The target was a NEDD8 family protein from Opisthokonta, with the sequence: MQIKVKTLTGRDMPLDVEPQDKIIRIKEMMEEKEGISPAQQRLIFNGSQLNDDQTVQEAGIQAGASLHLVLTLRGGN

The starting antibody Fv (heavy chain H:, light chain L:, each numbered sequentially; target residues carry no prefix) was: VH: QVQLQQSGAELARPGASVKLSCKASGYTFTDGTMQWLKQRPGQGLEWIGAIYPDPGFAKFTQKFKDKATLTADKSSTTAYMQLSSLASEDSAVYYCARLGYRPSSGFYWGQGTTLTVSS VL: QAVVTQESALTTSPGETVTLTCRSSTGAVTTSNYANWVQEKPDHLFTGLIGGTSSRYPGVPARFSGSLIGDKAALIITGAQTEDEAIYFCALFYNDVMVFGGGTKLTVL

Modelled complex:
Amino acid sequence: MQIKVKTLTGRDMPLDVEPQDKIIRIKEMMEEKEGISPAQQRLIFNGSQLNDDQTVQEAGIQAGASLHLVLTLRGGN
Amino acid sequence: QVQLQQSGAELARPGASVKLSCKASGYTFTDGTMQWLKQRPGQGLEWIGAIYPDPGFAKFTQKFKDKATLTADKSSTTAYMQLSSLASEDSAVYYCARLGYRPSSGFYWGQGTTLTVSS
Amino acid sequence: QAVVTQESALTTSPGETVTLTCRSSTGAVTTSNYANWVQEKPDHLFTGLIGGTSSRYPGVPARFSGSLIGDKAALIITGAQTEDEAIYFCALFYNDVMVFGGGTKLTVL
């Protein structure tokens, strides 16, 4: 199923994910596209930060969902 | 030029609420986080929490999670902190400070807002 | 709940090198704590100096540097100047929570 991840520049990045995929897998996909390590990424969905060990299904993510990618509060780098 | 202009001094009664503002200019408001800090006389700085202006997601220390609410208005480039159930220990100077996502974006501080809670 | 500890006061002289330290109650300070240093001058004037352990923020004089020394984060002022008399705060991140030290009062005589 396709979801969108909104980056810090405001650009929407489409990703293909499966319900059993873990959130860490989404961060790995974003690393491939944006060069930001998963450790620096925070994914926000419906006002909540997602945990790496959740599945897409457990997080309630469905087709067409929009996630926000932000960086850790520690400041970039 | 980055500026953080905080709202003026507040005088409040115990049990009331207050909403402090921090107007940002001179940078892209969504580039970084807005930090909020407390300084009581003769004490160091306490970190209250921070907000990502887009999507408006905030994090807090355990001490402040039921005391403070953080919001941000992208259209006015203004961050807000509401403090509820005010008590004498809430009397302090409160700062907003913007921490950029990159070192080149800097760490800029507002001038502070003094809150006095008195009966 | 982490506690961040700094020297309460240090004295130096113009031209000297002085090192301020920042200790974590949870163990050794690492780059994962993204140490920050902030200067407070009179009338509540706060200036960010160093972030991410060693990165100078824009406009910060080159005499300020940051590093890890042993188990601590350090702010090093090489060739202290009289205008460097201030209170210096260290802040360490523990995941997304920022914890400030008590501050070091630096006197330059």
């Amino acid at each position: 199923m396709q979801i969108k991840v909104k980056t810090l520049t405001g650009r929407d990045m489409p990703l293909d994910v499966e319900p059993q995929d873990k959130i860490i897998r989404i961060k790995e996909m974003m690393e491939e596209k944006e060069g930001i390590s998963p450790a620096q990424q925070r994914l926000i969905f419906n006002g909540s930060q997602l945990n790496d060990d959740q599945t897409v299904q457990e997080a309630g993510i469905q087709a067409g969902a929009s996630l926000h990618l932000v960086l850790t509060l520690r400041g970039g780098n | 030029q980055v500026q953080l202009q905080q709202s003026g001094a507040e005088l409040a009664r115990p049990g009331a609420s207050v909403k402090l503002s921090c107007k940002a200019s001179g940078y892209t408001f969504t580039d970084g986080t807005m930090q909020w800090l407390k300084q009581r006389p003769g004490q160091g700085l306490e970190w209250i929490g921070a907000i990502y202006p887009d999507p408006g997601f905030a994090k807090f220390t355990q001490k402040f999670k039921d005391k403070a609410t953080l919001t941000a208005d992208k259209s006015s480039t203004t961050a807000y902190m509401q403090l509820s159930s005010l008590a004498s220990e809430d009397s302090a100077v409160y700062y907003c400070a913007r921490l950029g996502y990159r070192p080149s974006s800097g760490f800029y501080w507002g001038q502070g807002t003094t809150l006095t809670v008195s009966s | 709940q982490a506690v961040v500890t700094q020297e309460s006061a240090l004295t130096t002289s113009p031209g000297e090198t002085v090192t301020l330290t920042c200790r974590s109650s949870t163990g050794a300070v690492t780059t994962s704590n993204y140490a920050n240093w902030v200067q407070e001058k009179p009338d509540h004037l706060f200036t960010g100096l160093i972030g991410g352990t060693s990165s100078r923020y824009p406009g910060v004089p080159a005499r300020f540097s940051g590093s890890l020394i042993g188990d601590k984060a350090a702010l090093i002022i090489t060739g202290a100047q009289t205008e460097d008399e201030a209170i210096y705060f260290c802040a360490l991140f523990y995941n997304d929570v920022m914890v400030f030290g008590g501050g070091t009062k630096l006197t330059v005589l």

All structures here were computed, and every change in binding reflects how a structure prediction model judged the mutant's interface, not a measurement.

The first mutant, H:F57→L + H:G100→F, greatly reduced predicted binding relative to the starting design, which remained the baseline. H:F57, in CDR-H2, had lain against I44, G47, S48 and Q49, while H:G100, in CDR-H3, had no consistent contact. The mutant could not be placed reliably. Leucine may have covered that surface poorly, or the new phenylalanine may have distorted its loop.

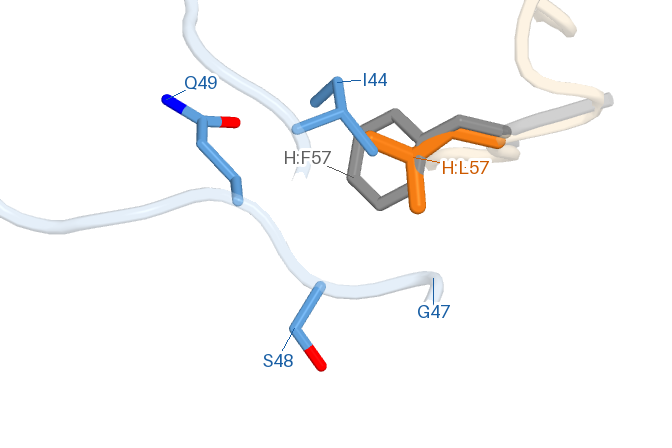
H:F57→L overlaid on the baseline pose near I44, G47, S48 and Q49, with the old side chain gray, the new one orange and target residues blue. In every panel, a dashed line is a polar contact in that particular model; the description keeps to bonds found in a majority of the models.

With H:F57→Y + H:R102→D, computed binding was essentially unchanged, and the baseline stood. Tyrosine kept the aromatic ring and all of phenylalanine's partners. H:R102 had only grazed G76 and the aspartate made no lasting contact, suggesting that charge mattered little there.

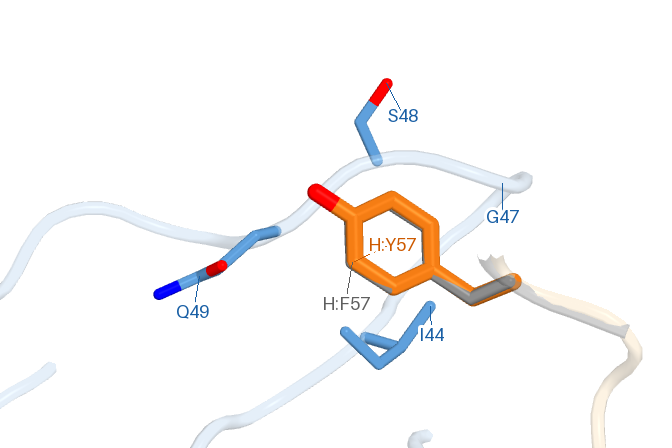
H:F57→Y beside I44, G47, S48 and Q49.

H:F57→H + L:D96→R was predicted to be very harmful. L:D96, in CDR-L3, had formed a salt bridge with R42 and rested against L73. No dependable pose emerged, but arginine would be expected to turn that attraction into repulsion. The more polar histidine may also have suited I44 poorly.

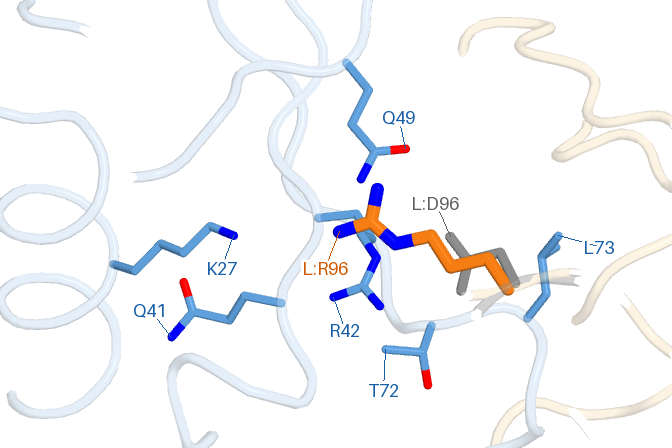
L:D96→R overlaid on the baseline pose near R42, Q49, T72 and L73.

H:F57→Y + L:N95→G was predicted to be harmless, though no advance on the baseline. The tyrosine again covered I44, G47 and Q49, this time without S48. Glycine, like the asparagine before it, merely brushed R74, so that side chain appeared dispensable.

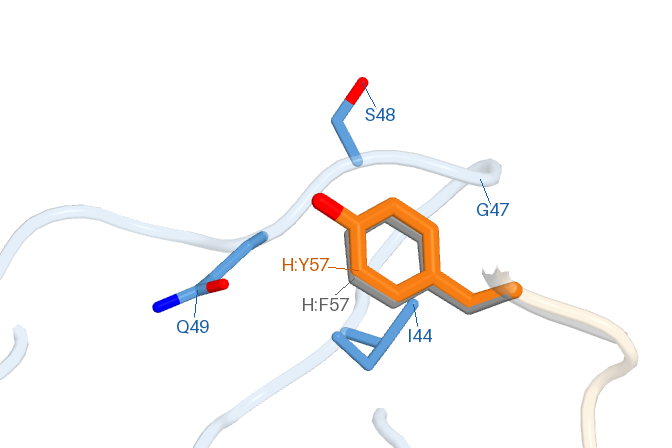
H:F57→Y against I44, G47, S48 and Q49.

Computed binding fell steeply for H:R102→K + L:D96→H, and the pose became uncertain. The lysine preserved the charge of a peripheral residue where even aspartate had been tolerated. The likelier cause was therefore the histidine, which removed the negative charge facing R42.

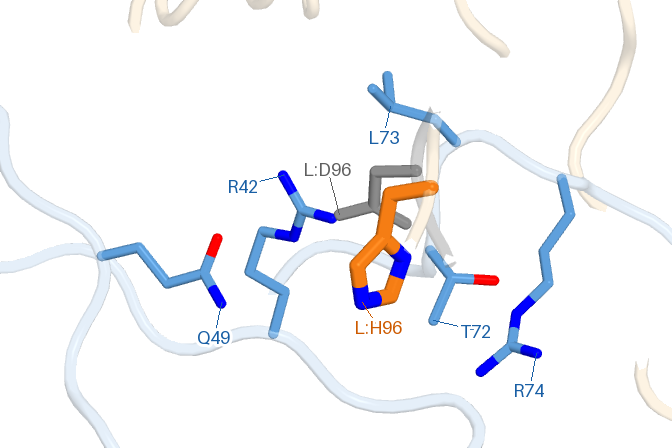
L:D96→H near R42, Q49, T72, L73 and R74.

H:Y52→S + H:Y101→H made the modelled interaction much weaker. H:Y52 had packed against V70, L71 and L73 and hydrogen-bonded to the backbone of both leucines. H:Y101 had covered L8 and L71, with its backbone bonded to that of G76. The mutant had no reliable pose, plausibly because smaller, polar residues left this hydrophobic surface uncovered.

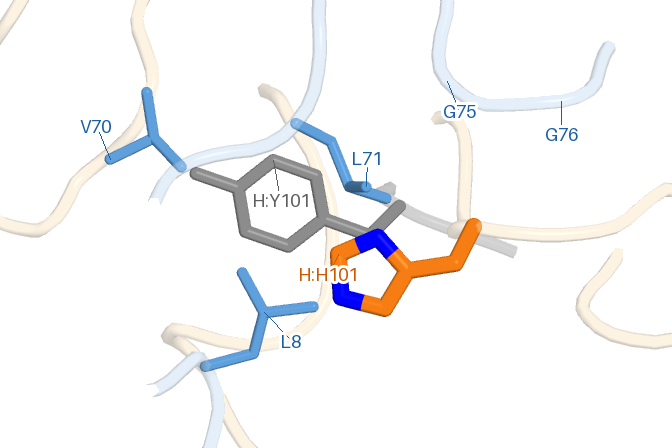
H:Y101→H near L8, V70, L71, G75 and G76.

L:S32→W + L:D96→V was computed to be highly unfavorable, with no clear placement on the target. Valine offered a nonpolar surface for L73 but no charge for R42. The tryptophan, replacing a CDR-L1 serine that scarcely reached R74, may have added crowding.

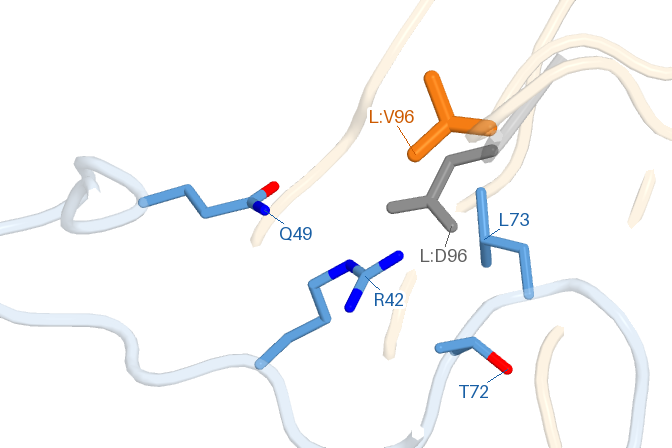
L:D96→V overlaid on the baseline pose near R42, Q49, T72 and L73.

Predicted binding was reduced by H:A50→G + H:Y101→S. The mutations removed a methyl group that had touched L73 and the ring that had covered L8 and L71. Lost hydrophobic contact was a reasonable explanation, although the pose was too uncertain to confirm it.

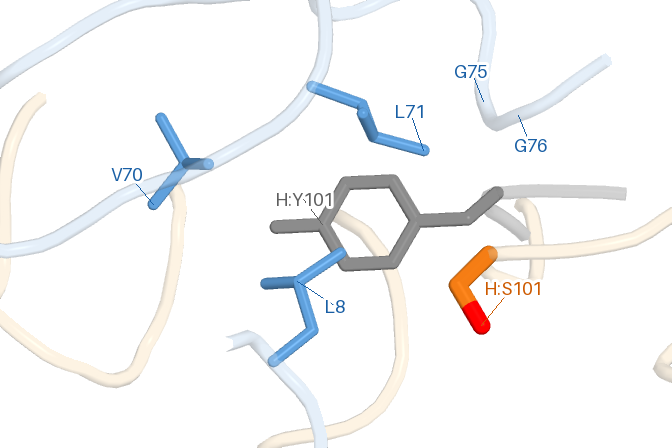
H:Y101→S near L8, V70 and L71.

The modelled interaction also weakened with H:P55→V + H:Y101→W, which yielded no trustworthy pose. H:P55 had sat against I44 and H68. Both replacements were hydrophobic, so shape may have been the difficulty: valine lacks proline's backbone constraint, and tryptophan needs more room than tyrosine.

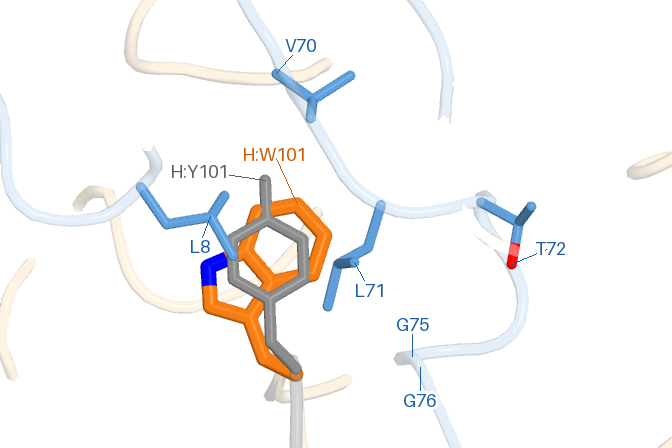
H:Y101→W near L8, V70, L71 and T72.

For H:L99→I + H:Y101→G, computed binding went down and the placement was again doubtful. H:L99 had been in only marginal contact with L73. Glycine stripped away the side chain serving L8 and L71 and probably loosened CDR-H3, making it the stronger suspect.

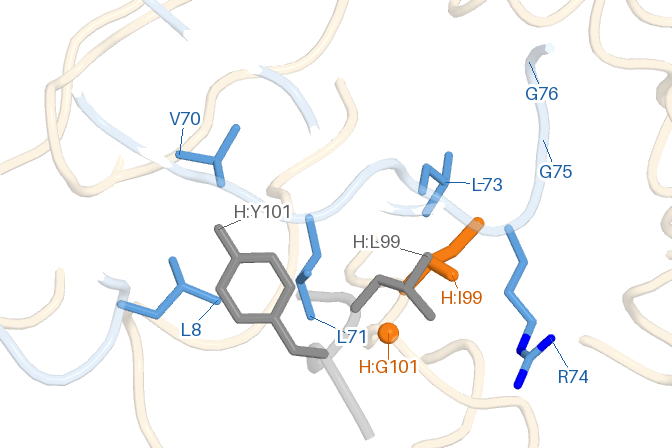
H:L99→I + H:Y101→G near L8, V70, L71 and L73.

H:A50→L + L:F93→V greatly improved predicted binding and became the baseline. Both positions still packed against L73, though the valine, in CDR-L3, no longer reached R74. H:Y101 gained contact with V70, while H:Y52 lost its packing and hydrogen bond with L73, and L:D96 stopped packing on that residue. Enlarging one side of the pocket and trimming another may have let the target's C-terminal tail settle better, but neither mutation was tested alone.

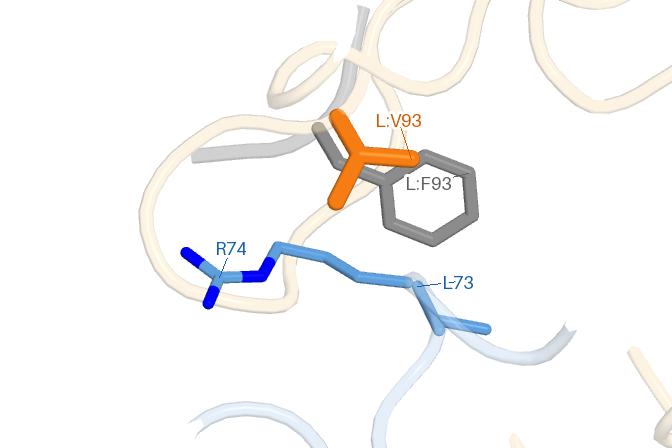
L:F93→V beside L73 and R74.

Against this new baseline, H:Y52→E + L:V93→F was predicted to be severely harmful. H:Y52 had been packing against R42, V70 and L71 and hydrogen-bonding to R42 and the L71 backbone. Glutamate might have paired with R42 but could not replace the ring, and the restored phenylalanine may have crowded the pocket beside H:L50. No reliable pose was available to distinguish these effects.

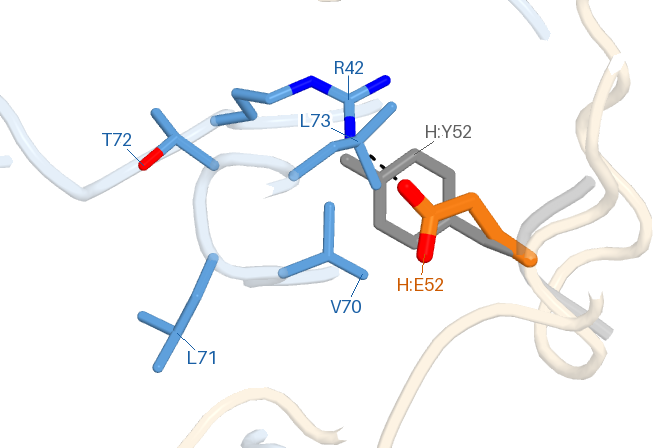
H:Y52→E near R42, V70, L71 and L73.

H:Y52→N + L:D96→H left the modelled interaction far weaker and its geometry unresolved. In the baseline, L:D96 had bridged to R42 and hydrogen-bonded to the L73 backbone. The mutant thus altered both of these partners of R42, and asparagine was probably too short and polar to cover V70 and L71.

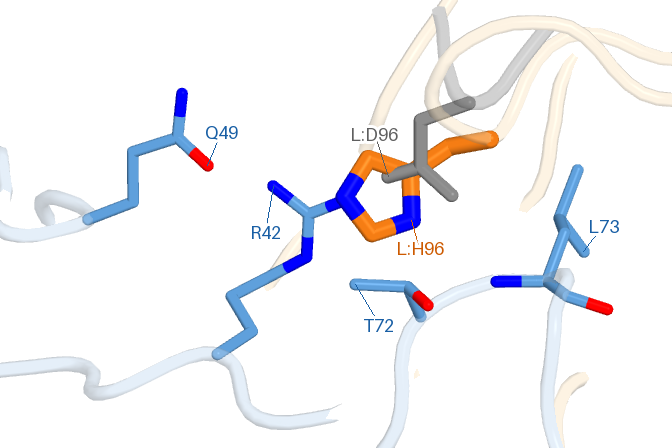
L:D96→H overlaid on the baseline pose near R42, Q49, T72 and L73.

Computed binding dropped sharply with H:L50→A + L:Y34→R. Alanine hardly reached L73. Arginine, in CDR-L1, still lay against R74 but lost the tyrosine's hydrogen bond to its backbone and brought like charges together. New contacts from H:L99 to R74 and from the L:G52 backbone to G75 evidently did not compensate, while H:F57 lost S48 and H:Y101 lost V70.

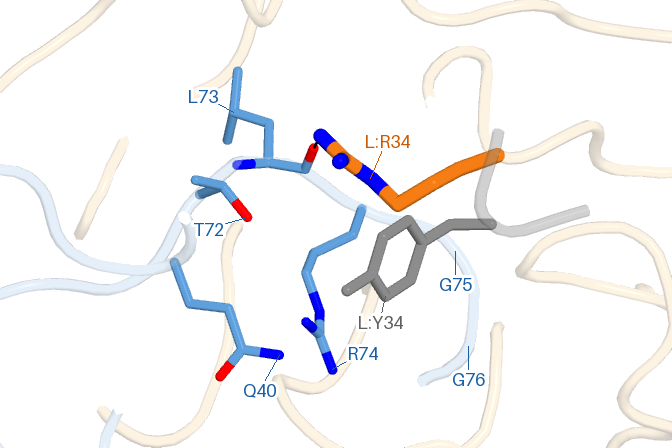
L:Y34→R near Q40, L73, R74 and G75.

H:Y52→N + L:Y34→F was computed to be strongly unfavorable and gave no convincing pose. Phenylalanine kept a ring for R74 but lacked the hydroxyl available for hydrogen bonding. Since the mutant also lost the H:Y52 ring, the hydroxyl's own value remained unknown.

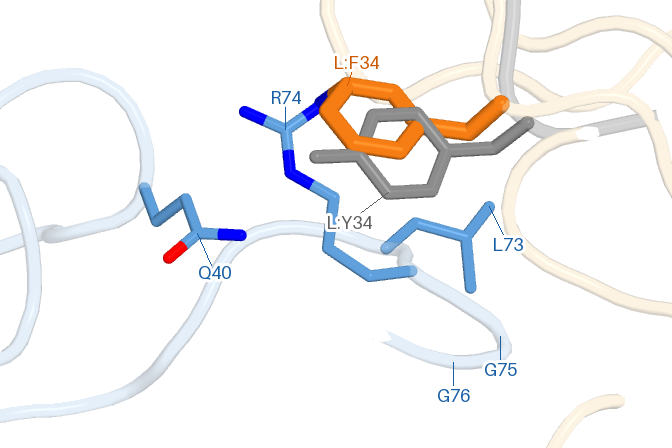
L:Y34→F near Q40, L73, R74 and G75.

Predicted binding declined with H:Y101→R + L:Y34→L. The arginine kept contact with L8 and L71, presumably through its aliphatic stem, and its backbone hydrogen-bonded to R74, but V70 was lost. Leucine gave up the tyrosine's packing and hydrogen bond with R74 and only skimmed L73, G75 and N77.

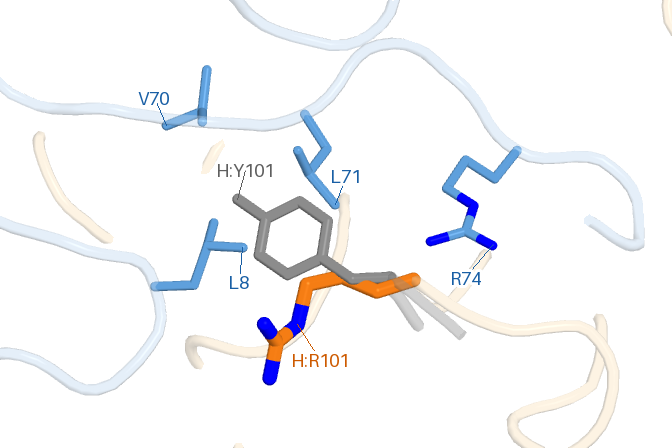
H:Y101→R near L8, V70, L71 and R74.

H:L50→A + H:P103→V was predicted to be helpful and replaced the baseline. Alanine made no regular contact with the target, whereas valine packed against G76, which the CDR-H3 proline had only grazed. Glycine's exposed backbone allows a close approach, so this contact may explain the gain. The result also suggested that L:Y34→R was chiefly responsible for the loss when it accompanied the same reversion.

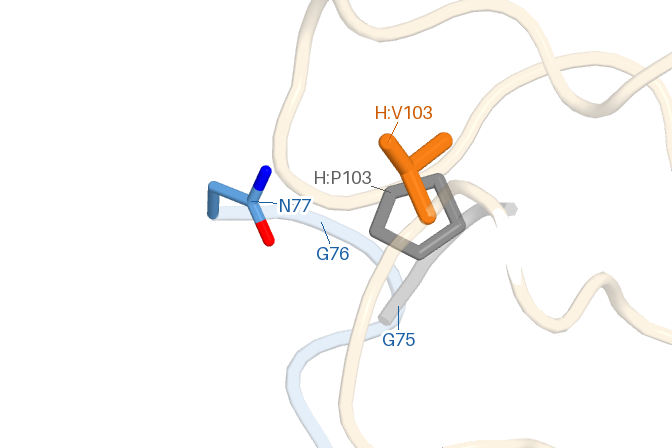
H:P103→V beside G75, G76 and N77.

That mutant was the best overall, differing from the start only by H:P103→V + L:F93→V. Its predicted binding was far better than the starting design's, although the interface was modelled with only moderate confidence. Its sequence was: VH: QVQLQQSGAELARPGASVKLSCKASGYTFTDGTMQWLKQRPGQGLEWIGAIYPDPGFAKFTQKFKDKATLTADKSSTTAYMQLSSLASEDSAVYYCARLGYRVSSGFYWGQGTTLTVSS VL: QAVVTQESALTTSPGETVTLTCRSSTGAVTTSNYANWVQEKPDHLFTGLIGGTSSRYPGVPARFSGSLIGDKAALIITGAQTEDEAIYFCALVYNDVMVFGGGTKLTVL

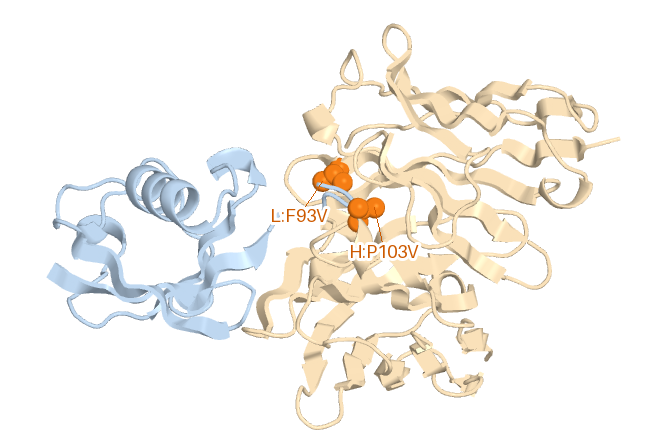
The final complex, with the target pale blue, the binder pale orange and side chains that differ from the start as orange spheres.

The predictions favored a binder that covered the target's hydrophobic face and cradled its tail. On the face, they favored tyrosine at H:52 for V70 and L71, tyrosine at H:101 for L8, V70 and L71, and phenylalanine or tyrosine at H:57 for I44 and G47 through Q49, with H:P55 against I44 and H68. Aspartate at L:96 supplied the preferred counter-charge to R42. The salt bridge from H:D54 to K6 and the hydrogen bond from H:K59 to Q49 were present in both starting and final designs but went untested.

Along the tail, the best model enclosed L73 with H:T33, H:W47, H:L99 and a compact valine at L:93, and needed no large residue at H:50. It placed L:Y34 against T72 and R74, L:Y57 against G75 and valine at H:103 against G76. H:102 and L:95 tolerated change. The predictions argued against removing the acid facing R42, putting arginine beside R74, or replacing the interface rings with small, charged or differently shaped residues, though each of these lessons was inferred from paired mutations.